Interviewer: What is the target?

Designer: It is a DUF4258 domain-containing protein from Maricaulaceae, possibly just one domain of it.

Interviewer: The target sequence is MKLRLTAHAAERIGARGISTDQIKAALTDPDWTTPDPEDPVLVRYYKAMPVPDGRVLRVVARRESGEHAIVTAFFDRGARRGRSE

The starting design, a 93-residue minibinder, is QNLKNISEEEFKKLHDKFRKEILPLVIAEYEKNGGNMDDLGISSVIKDVIEERPDIKELLAVRKAAGKPVQFIQEVKADFLKFVKEREAEAAQ

This is the structural model for those sequences.
Amino acid sequence: MKLRLTAHAAERIGARGISTDQIKAALTDPDWTTPDPEDPVLVRYYKAMPVPDGRVLRVVARRESGEHAIVTAFFDRGARRGRSE
Amino acid sequence: QNLKNISEEEFKKLHDKFRKEILPLVIAEYEKNGGNMDDLGISSVIKDVIEERPDIKELLAVRKAAGKPVQFIQEVKADFLKFVKEREAEAAQ
Repeated sequence: MKLRLTAHAAERIGARGISTDQIKAALTDPDWTTPDPEDPVLVRYYKAMPVPDGRVLRVVARRESGEHAIVTAFFDRGARRGRSE
Repeated sequence: QNLKNISEEEFKKLHDKFRKEILPLVIAEYEKNGGNMDDLGISSVIKDVIEERPDIKELLAVRKAAGKPVQFIQEVKADFLKFVKEREAEAAQ
């Protein structure tokens, strides 16, 4: 799995304590996905992370041939499986 | 401040204000990257700023709930592209 991150995205994701492995886990085995409501070429990938505390990670990415271009990622306190966010 | 019954004039004033506040942040990131930032990078900066600004999020949510067009990201990108074009024109002098 190839990831492409801008310098900005990499910096902000790192500041949020989110690892590349967590991003890859959300992209390869998401608990659910939705289209991005602001840009339909983007997808929101959601995965509950058992470490540190079961919080749900949202990764926003554009799917490209052979890779994912990462727009942003953060822990989404309001996300629940089966709910629109 | 209650945005639920915002007039078109008040919406435009706030929308323009927020665009002016965000544009310098996009430009700063562009310069930090040596002028090498594509459309995806611009989107990333704008989305991160909006995520940290509840006032912008609320304005856009109210507009969307009213069934009216929401073009904030596209308009900030247009502002940024105008900045890039002006800088290129100055460099050609």

Where does it sit?

Designer: Its second helix lies across the target's strands, around Val71. Beside them are a target helix bearing His8, Arg12 and Arg16, and an acidic loop running from Asp36 to Asp39. The structures are computed, and every verdict on binding is a prediction from a modelled interface, with nothing measured. Each step makes swaps in the parent, the best binder so far.

Interviewer: What comes of aspartate 48 to tyrosine with glutamate 51 to alanine?

Designer: Both are in the binder's second helix. Asp48 hydrogen-bonds to the target's His8 and Thr72, rests against His8 and forms a salt bridge with Arg16, while Glu51 lies against the target's Phe74. The pair ranks lower and is dropped. The model cannot place it reliably. Losing two acids near target arginines may hurt, but their effects can't be separated.

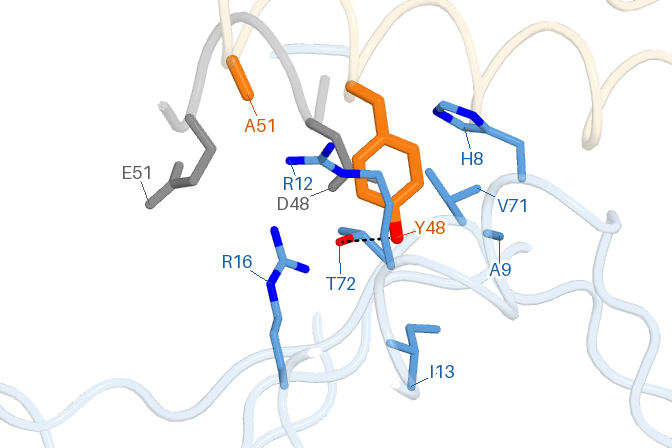
Aspartate 48 to tyrosine and glutamate 51 to alanine near the target's His8, Arg16 and Thr72, with old side chains gray, new ones orange and target residues blue. Dashes in these pictures mark polar contacts in a single prediction; only those that persist from model to model count as bonds in the text.

Interviewer: And glutamate 52 to lysine?

Designer: Glu52, on the same helix, forms a salt bridge with the target's Arg12. The ranking hardly moves, so the parent stays. Lys52 now faces Arg12 with a like charge, and the binder's Glu51 comes near the target's Glu38. The original bridge apparently contributes little.

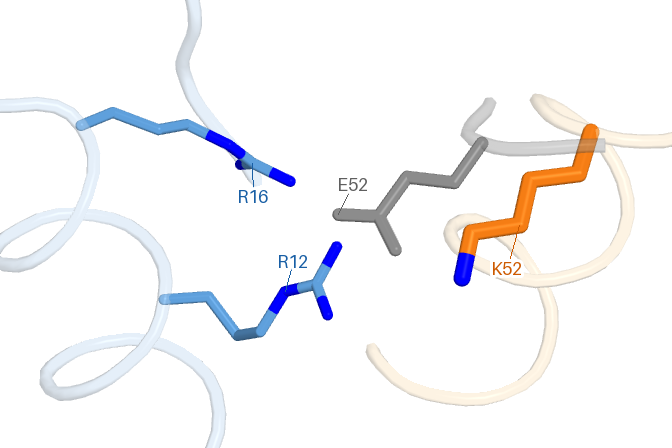
Glutamate 52 to lysine, with the target's Arg12 and Arg16.

Interviewer: How about leucine 40 to aspartate with valine 45 to lysine?

Designer: In the second helix, Leu40 sits against the target's Ala69 and Val71, and Val45 against its His8. The predicted effect is negative, and neither is kept. No dependable pose emerges. Both swaps put charges where nonpolar side chains meet the target, which probably costs packing and favorable contact with water.

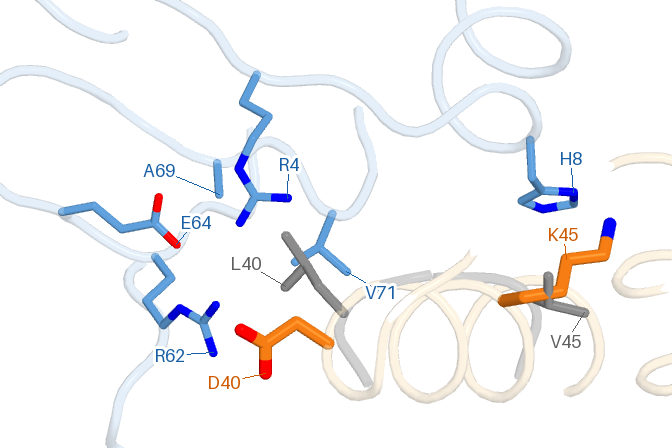
Leucine 40 to aspartate and valine 45 to lysine, laid onto the parent's pose near the target's His8, Ala69 and Val71.

Interviewer: What about aspartate 48 to glycine alone?

Designer: That removes the side chain linking the target's His8, Thr72 and Arg16. The design is less likely to bind, by the model, and is set aside. Its placement is uncertain. With tyrosine also appearing in a losing design, I infer that the aspartate's polar contacts matter, though glycine may loosen the helix too.

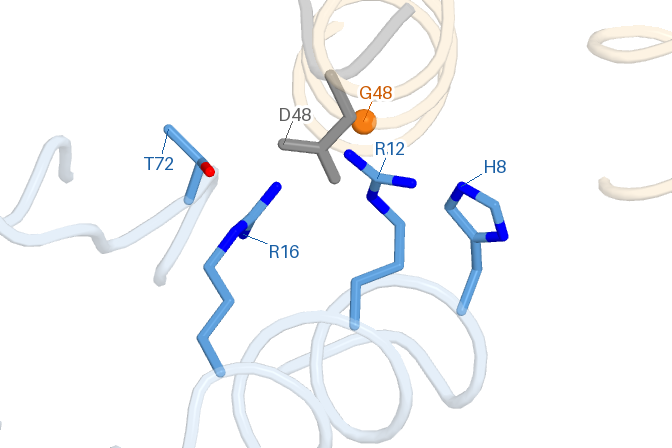
Aspartate 48 to glycine, with the target's His8, Arg12, Arg16 and Thr72.

Interviewer: What does lysine 64 to arginine do?

Designer: Lys64, in the binder's third helix, only grazes the target's Pro37. The modelled interface improves, and this becomes the parent. Arg64 lies against Pro37 and hydrogen-bonds to its backbone, probably helped by arginine's broad, flat tip with several hydrogen-bond donors. Elsewhere, the binder's Glu51 gains a salt bridge to the target's Arg58, while Asp48 stops packing against the target's His8.

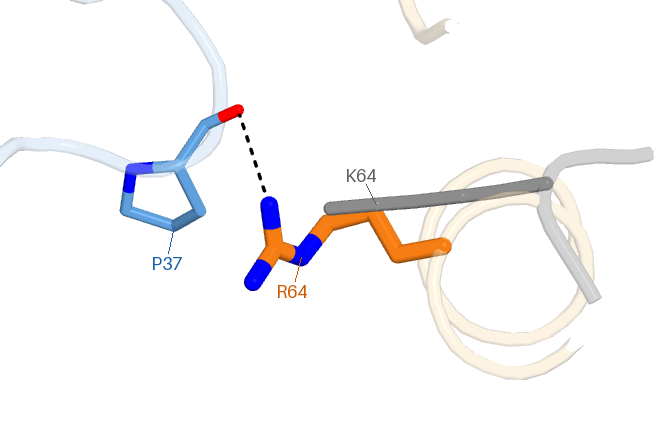
Lysine 64 to arginine beside the target's Pro37.

Interviewer: Take serine 44 to methionine with isoleucine 73 to phenylalanine.

Designer: Ser44, in the second helix, nestles against the target's Val71 and hydrogen-bonds to its backbone. Ile73, in the fourth, leans on the target's Glu38. This ranks far lower and is discarded. The model finds no convincing arrangement. Methionine cannot replace the hydroxyl's bond, and both new residues are bulkier, so either could be responsible.

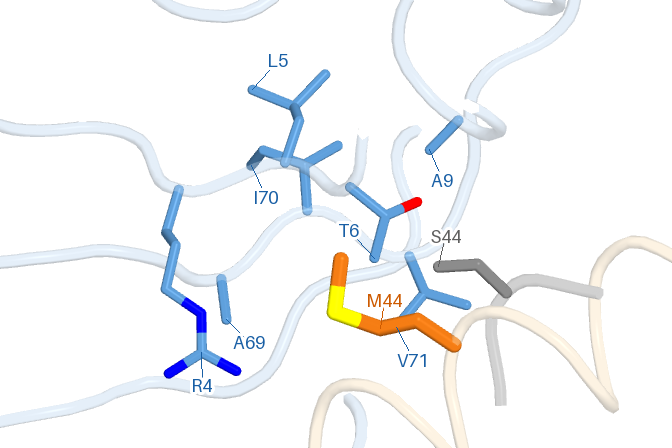
Serine 44 to methionine, with the target's Thr6, Ala9, Ile70 and Val71.

Interviewer: And serine 44 to tryptophan with aspartate 48 to lysine?

Designer: Ser44 holds the target's Val71 backbone, and Asp48 bonds to its His8, Thr72 and Arg16. The combination is computed to be strongly unfavorable, so the parent stands. There is no trustworthy pose, but a large ring may crowd the strand, and lysine would bring positive charge toward the target's arginines.

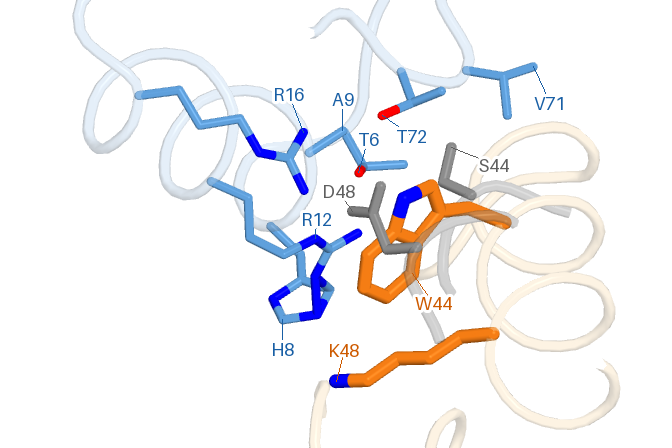
Serine 44 to tryptophan and aspartate 48 to lysine near the target's His8, Arg16, Val71 and Thr72.

Interviewer: How does leucine 40 to glutamate fare with glutamate 51 to isoleucine?

Designer: In this parent, Leu40 touches the target's Thr6 and Ala69, while Glu51 pairs with its Arg58 and rests on Phe74. The modelled interface deteriorates sharply, and both are dropped. Without a settled pose, I can only suggest a double mismatch: charge on a largely nonpolar patch, and no acid for Arg58.

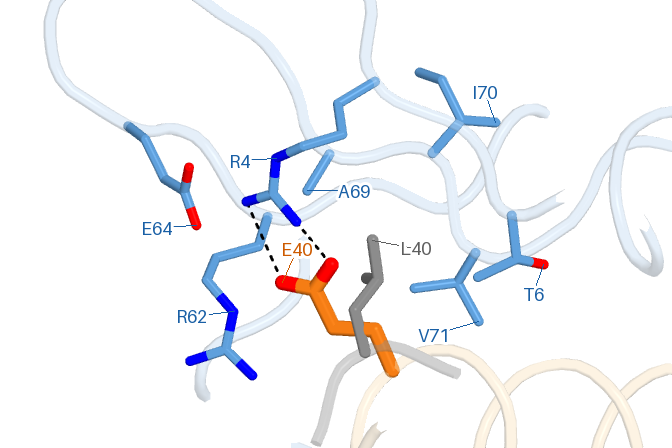
Leucine 40 to glutamate, with the target's Arg4, Thr6, Ala69 and Val71.

Interviewer: What about isoleucine 73 to lysine?

Designer: Ile73 packs against Glu38 in the target's acidic loop. The design is much less likely to bind, by the model, and isn't kept. No clear docking remains, although lysine looks like a natural partner for that loop. Perhaps isoleucine's branched, nonpolar shape supports the contact or the binder's own fold; the contacts don't settle it.

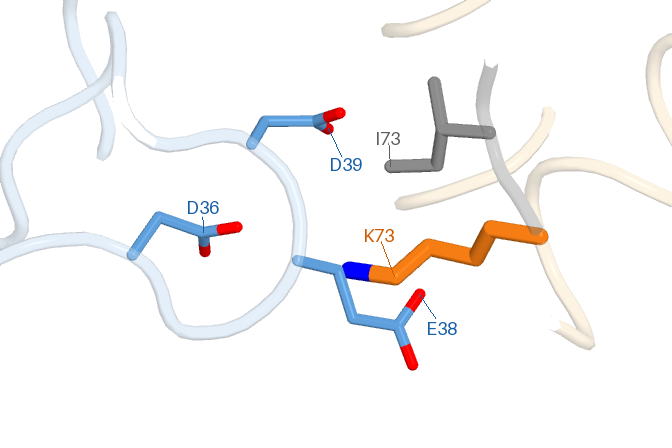
Isoleucine 73 to lysine near the target's Asp36, Glu38 and Asp39.

Interviewer: Suppose aspartate 39 to glutamate accompanies isoleucine 73 to lysine.

Designer: The binder's Asp39, early in the second helix, forms a salt bridge with the target's Arg62, and Ile73 meets the target's Glu38. The predicted effect is strongly negative, leaving the parent in place. The pose is again unresolved. Lys73 alone does comparable damage, so this says little about the longer acid.

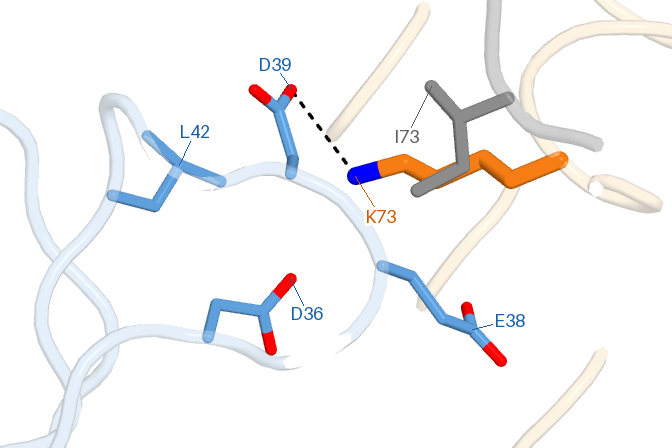
Isoleucine 73 to lysine, with the target's Asp36, Glu38, Asp39 and Leu42.

Interviewer: What happens with serine 43 to threonine?

Designer: Ser43, in the second helix, just brushes the target's Asp39 and Val71. The swap is computed to be favorable and is carried forward. Thr43 packs against Val71. Its extra methyl group likely fills a small gap beside that nonpolar side chain while keeping the hydroxyl.

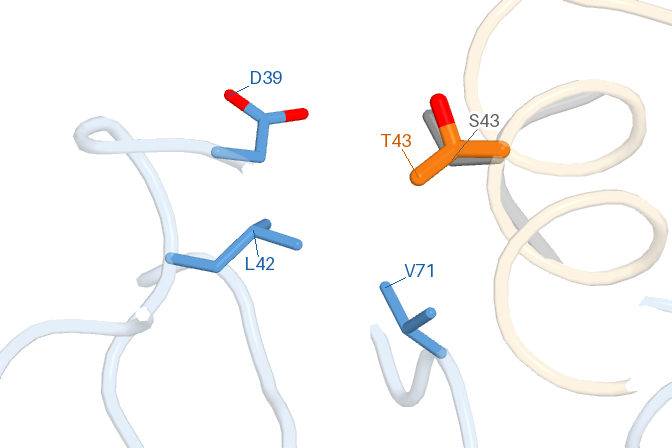
Serine 43 to threonine, with the target's Asp39, Leu42 and Val71.

Interviewer: And proline 24 to alanine with lysine 47 to tyrosine?

Designer: Pro24, in the first helix, has no lasting target contact. Lys47, in the second, forms salt bridges with the target's Asp36 and Glu38 and touches Val71, but sits near the positive Arg44. The pair ranks higher, and both join the parent.

Ala24 still makes no steady contact. Tyr47 hydrogen-bonds to the target's Asp36, Arg44 and Arg58 and packs against Asp36, Leu42, Val60, Val71 and Thr72. A neutral ring with a hydroxyl seems well suited to a nonpolar floor edged by both charges, though alanine could also help by regularizing its helix.

The binder's Leu40 adds contact with the target's Arg4 and Val71, and Arg64 gains a salt bridge to the target's Glu38. The binder's Lys32 loses its bridge to the target's Glu11, and Asp48 its hydrogen bond to the target's His8.

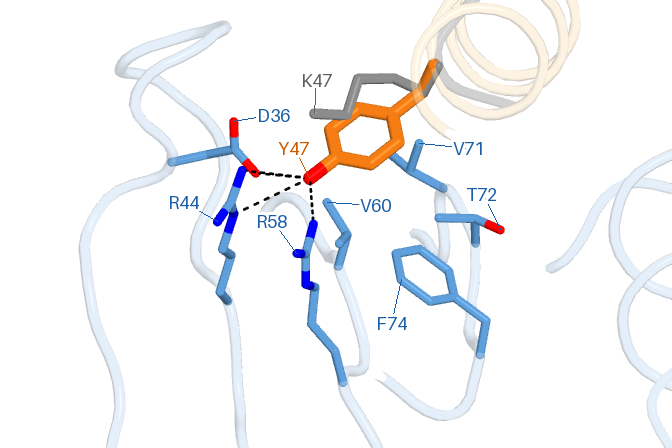
Lysine 47 to tyrosine among the target's Asp36, Arg44, Arg58, Val60, Val71 and Thr72.

Interviewer: How about glycine 41 to tryptophan with glutamine 71 to proline?

Designer: Gly41, in the second helix, skims the target's Thr6, while Gln71, in a binder loop, has no regular partner. The predicted effect is neutral, and neither is adopted. Pro71 stays clear of the target. Trp41 lies against the target's Thr6 and His8, but the binder's Glu29 loses its packing and hydrogen bond with His8, possibly offsetting the gain.

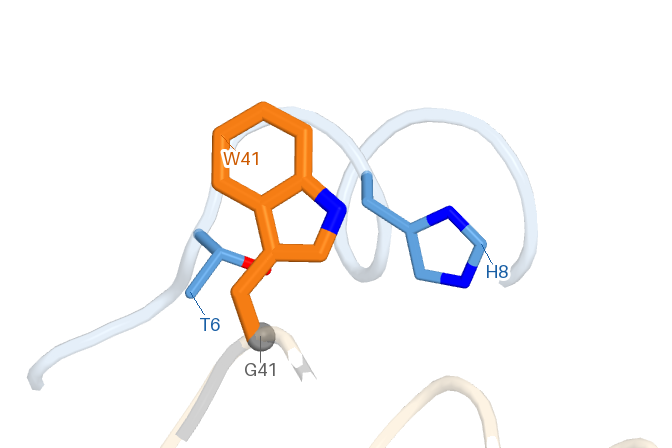
Glycine 41 to tryptophan, with the target's Thr6 and His8.

Interviewer: What does tyrosine 47 to arginine do?

Designer: Tyr47 spans the target's nonpolar floor and bonds to its Asp36, Arg44 and Arg58. The modelled interface deteriorates greatly, so tyrosine stays. Arg47 forms a salt bridge with the target's Asp36 and touches Glu38 and Val71, but brings like charge near Arg44 and Arg58. The binder's Glu29 also loses its hydrogen bond to the target's His8. Like lysine, arginine seems to satisfy the acids while opposing the bases and filling the space poorly.

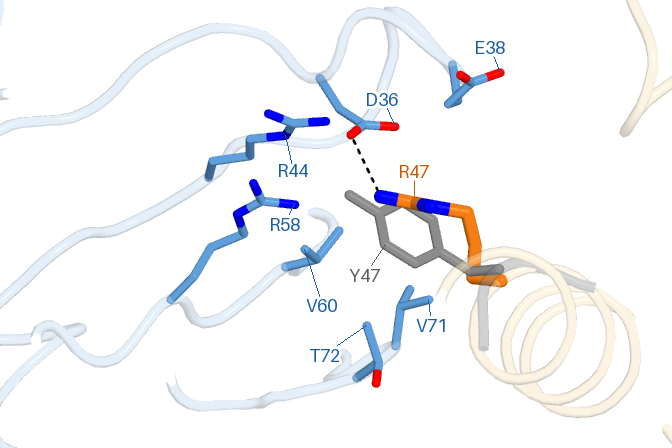
Tyrosine 47 to arginine among the target's Asp36, Glu38, Arg44, Arg58 and Val71.

Interviewer: And glutamine 71 to proline by itself?

Designer: The binder's Gln71 makes no sustained target contact. The design ranks about level, and the parent is retained. Proline makes none either, so this loop position appears to matter little to the interface.

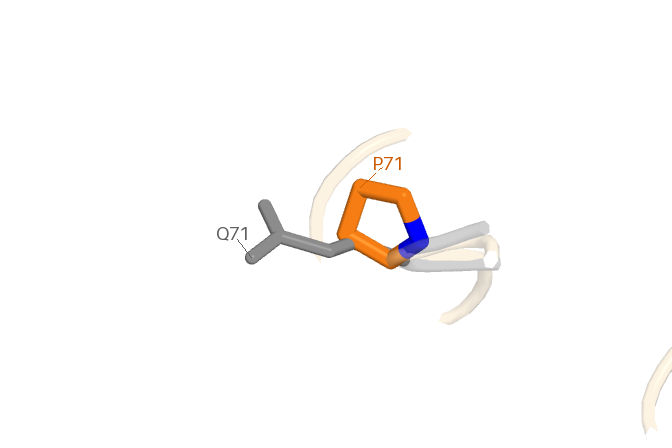
Glutamine 71 to proline, with no target residue close enough to be drawn.

Interviewer: What about glycine 41 to tryptophan by itself?

Designer: Gly41 has only its faint contact with the target's Thr6. The design is about as likely to bind, by the model, and glycine stays. Trp41 again covers the target's Thr6 and His8, and the binder's Glu29 again stops packing on His8. There is room for a ring, but it seems to trade one contact for another.

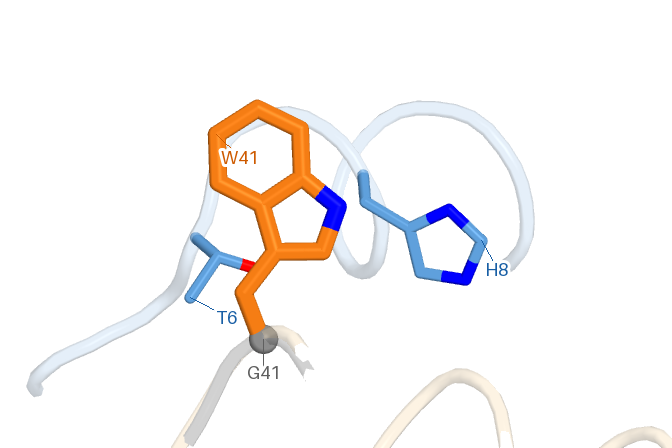
Glycine 41 to tryptophan beside the target's Thr6 and His8.

Interviewer: How does serine 44 to glutamate fare?

Designer: Ser44 touches the target's Val71 and hydrogen-bonds to its backbone. The swap is computed to be unfavorable and is left behind. Glu44 packs against the target's Ala9 and Val71 without that bond, and the binder's Glu29 slips off the target's His8. Together with the methionine and tryptophan designs, this suggests a spot suited to a small hydroxyl side chain.

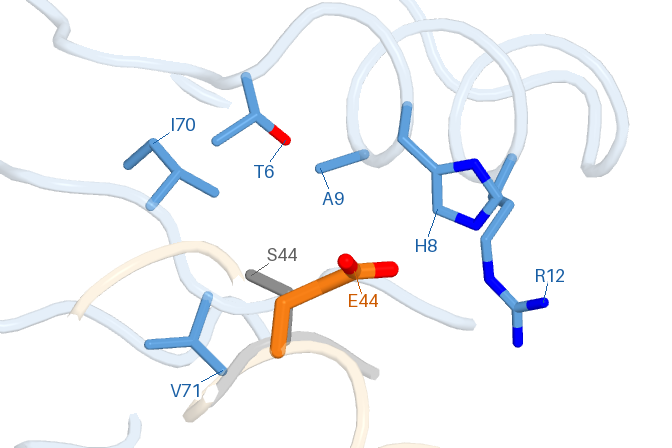
Serine 44 to glutamate, with the target's His8, Ala9 and Val71.

Interviewer: And aspartate 38 to threonine with leucine 40 to phenylalanine?

Designer: Asp38, in a binder loop, forms a salt bridge with the target's Arg4, and Leu40 packs against its Arg4, Thr6, Ala69 and Val71. The pair ranks much lower and isn't kept. Thr38 finds no steady partner, while Phe40 touches the target's Thr6, Arg62, Ala69, Ile70 and Val71.

The binder's Arg64 gains a bridge to the target's Glu85, but three other binder residues lose contacts: Asp39 with Arg62, Thr43 with Val71, and Glu29 its packing with His8. The ring may displace its neighbors, though the lost Arg4 bridge could matter just as much.

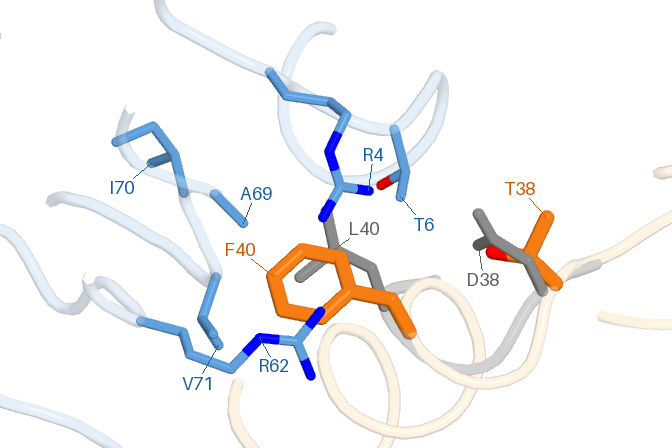
Leucine 40 to phenylalanine and aspartate 38 to threonine near the target's Arg4, Thr6, Arg62, Ala69 and Val71.

Interviewer: Which design comes out best overall?

Designer: The one carrying lysine 64 to arginine, serine 43 to threonine, proline 24 to alanine and lysine 47 to tyrosine. It ranks far above the start, with a confidently predicted interface, although its Lys77 sits near the target's like-charged Arg62. Its sequence is QNLKNISEEEFKKLHDKFRKEILALVIAEYEKNGGNMDDLGITSVIYDVIEERPDIKELLAVRRAAGKPVQFIQEVKADFLKFVKEREAEAAQ

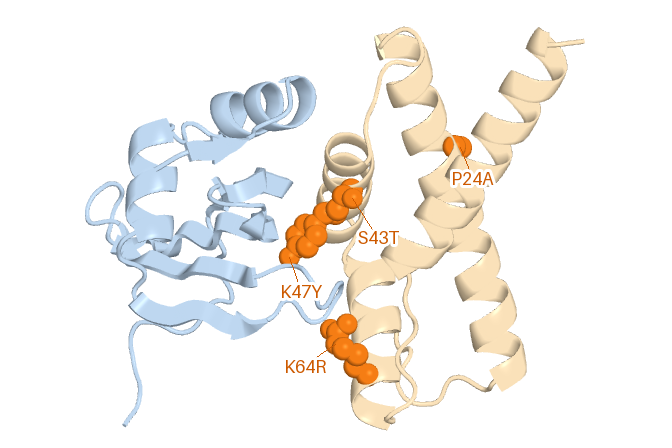
The final complex, with the target pale blue, the binder pale orange and side chains that differ from the start as orange spheres.

Interviewer: So what does this target want from a binder?

Designer: The predictions favor a helix fitted closely around the target's Val71, with leucine at binder position 40, threonine at 43, a small backbone-bonding serine at 44, and tyrosine at 47 to combine packing with hydrogen bonds.

Around that core, they favor acids facing the target's arginines. The binder's Asp48 has the clearest support, reaching Arg12, Arg16 and Thr72 in the final model. Its Asp38, Asp39 and Glu51 pair with Arg4, Arg62 and Arg58 respectively, though none is swapped alone. Against the target's acidic loop, the model prefers arginine at binder position 64 and isoleucine at 73.

Binder positions 41, 52 and 71 tolerate the swaps tried without predicted gain. The predictions argue against larger side chains at 44, positive charge at 47, lysine at 73 and losing the aspartate at 48. Less certainly, since those swaps come in pairs, they also disfavor charge or extra bulk at 40.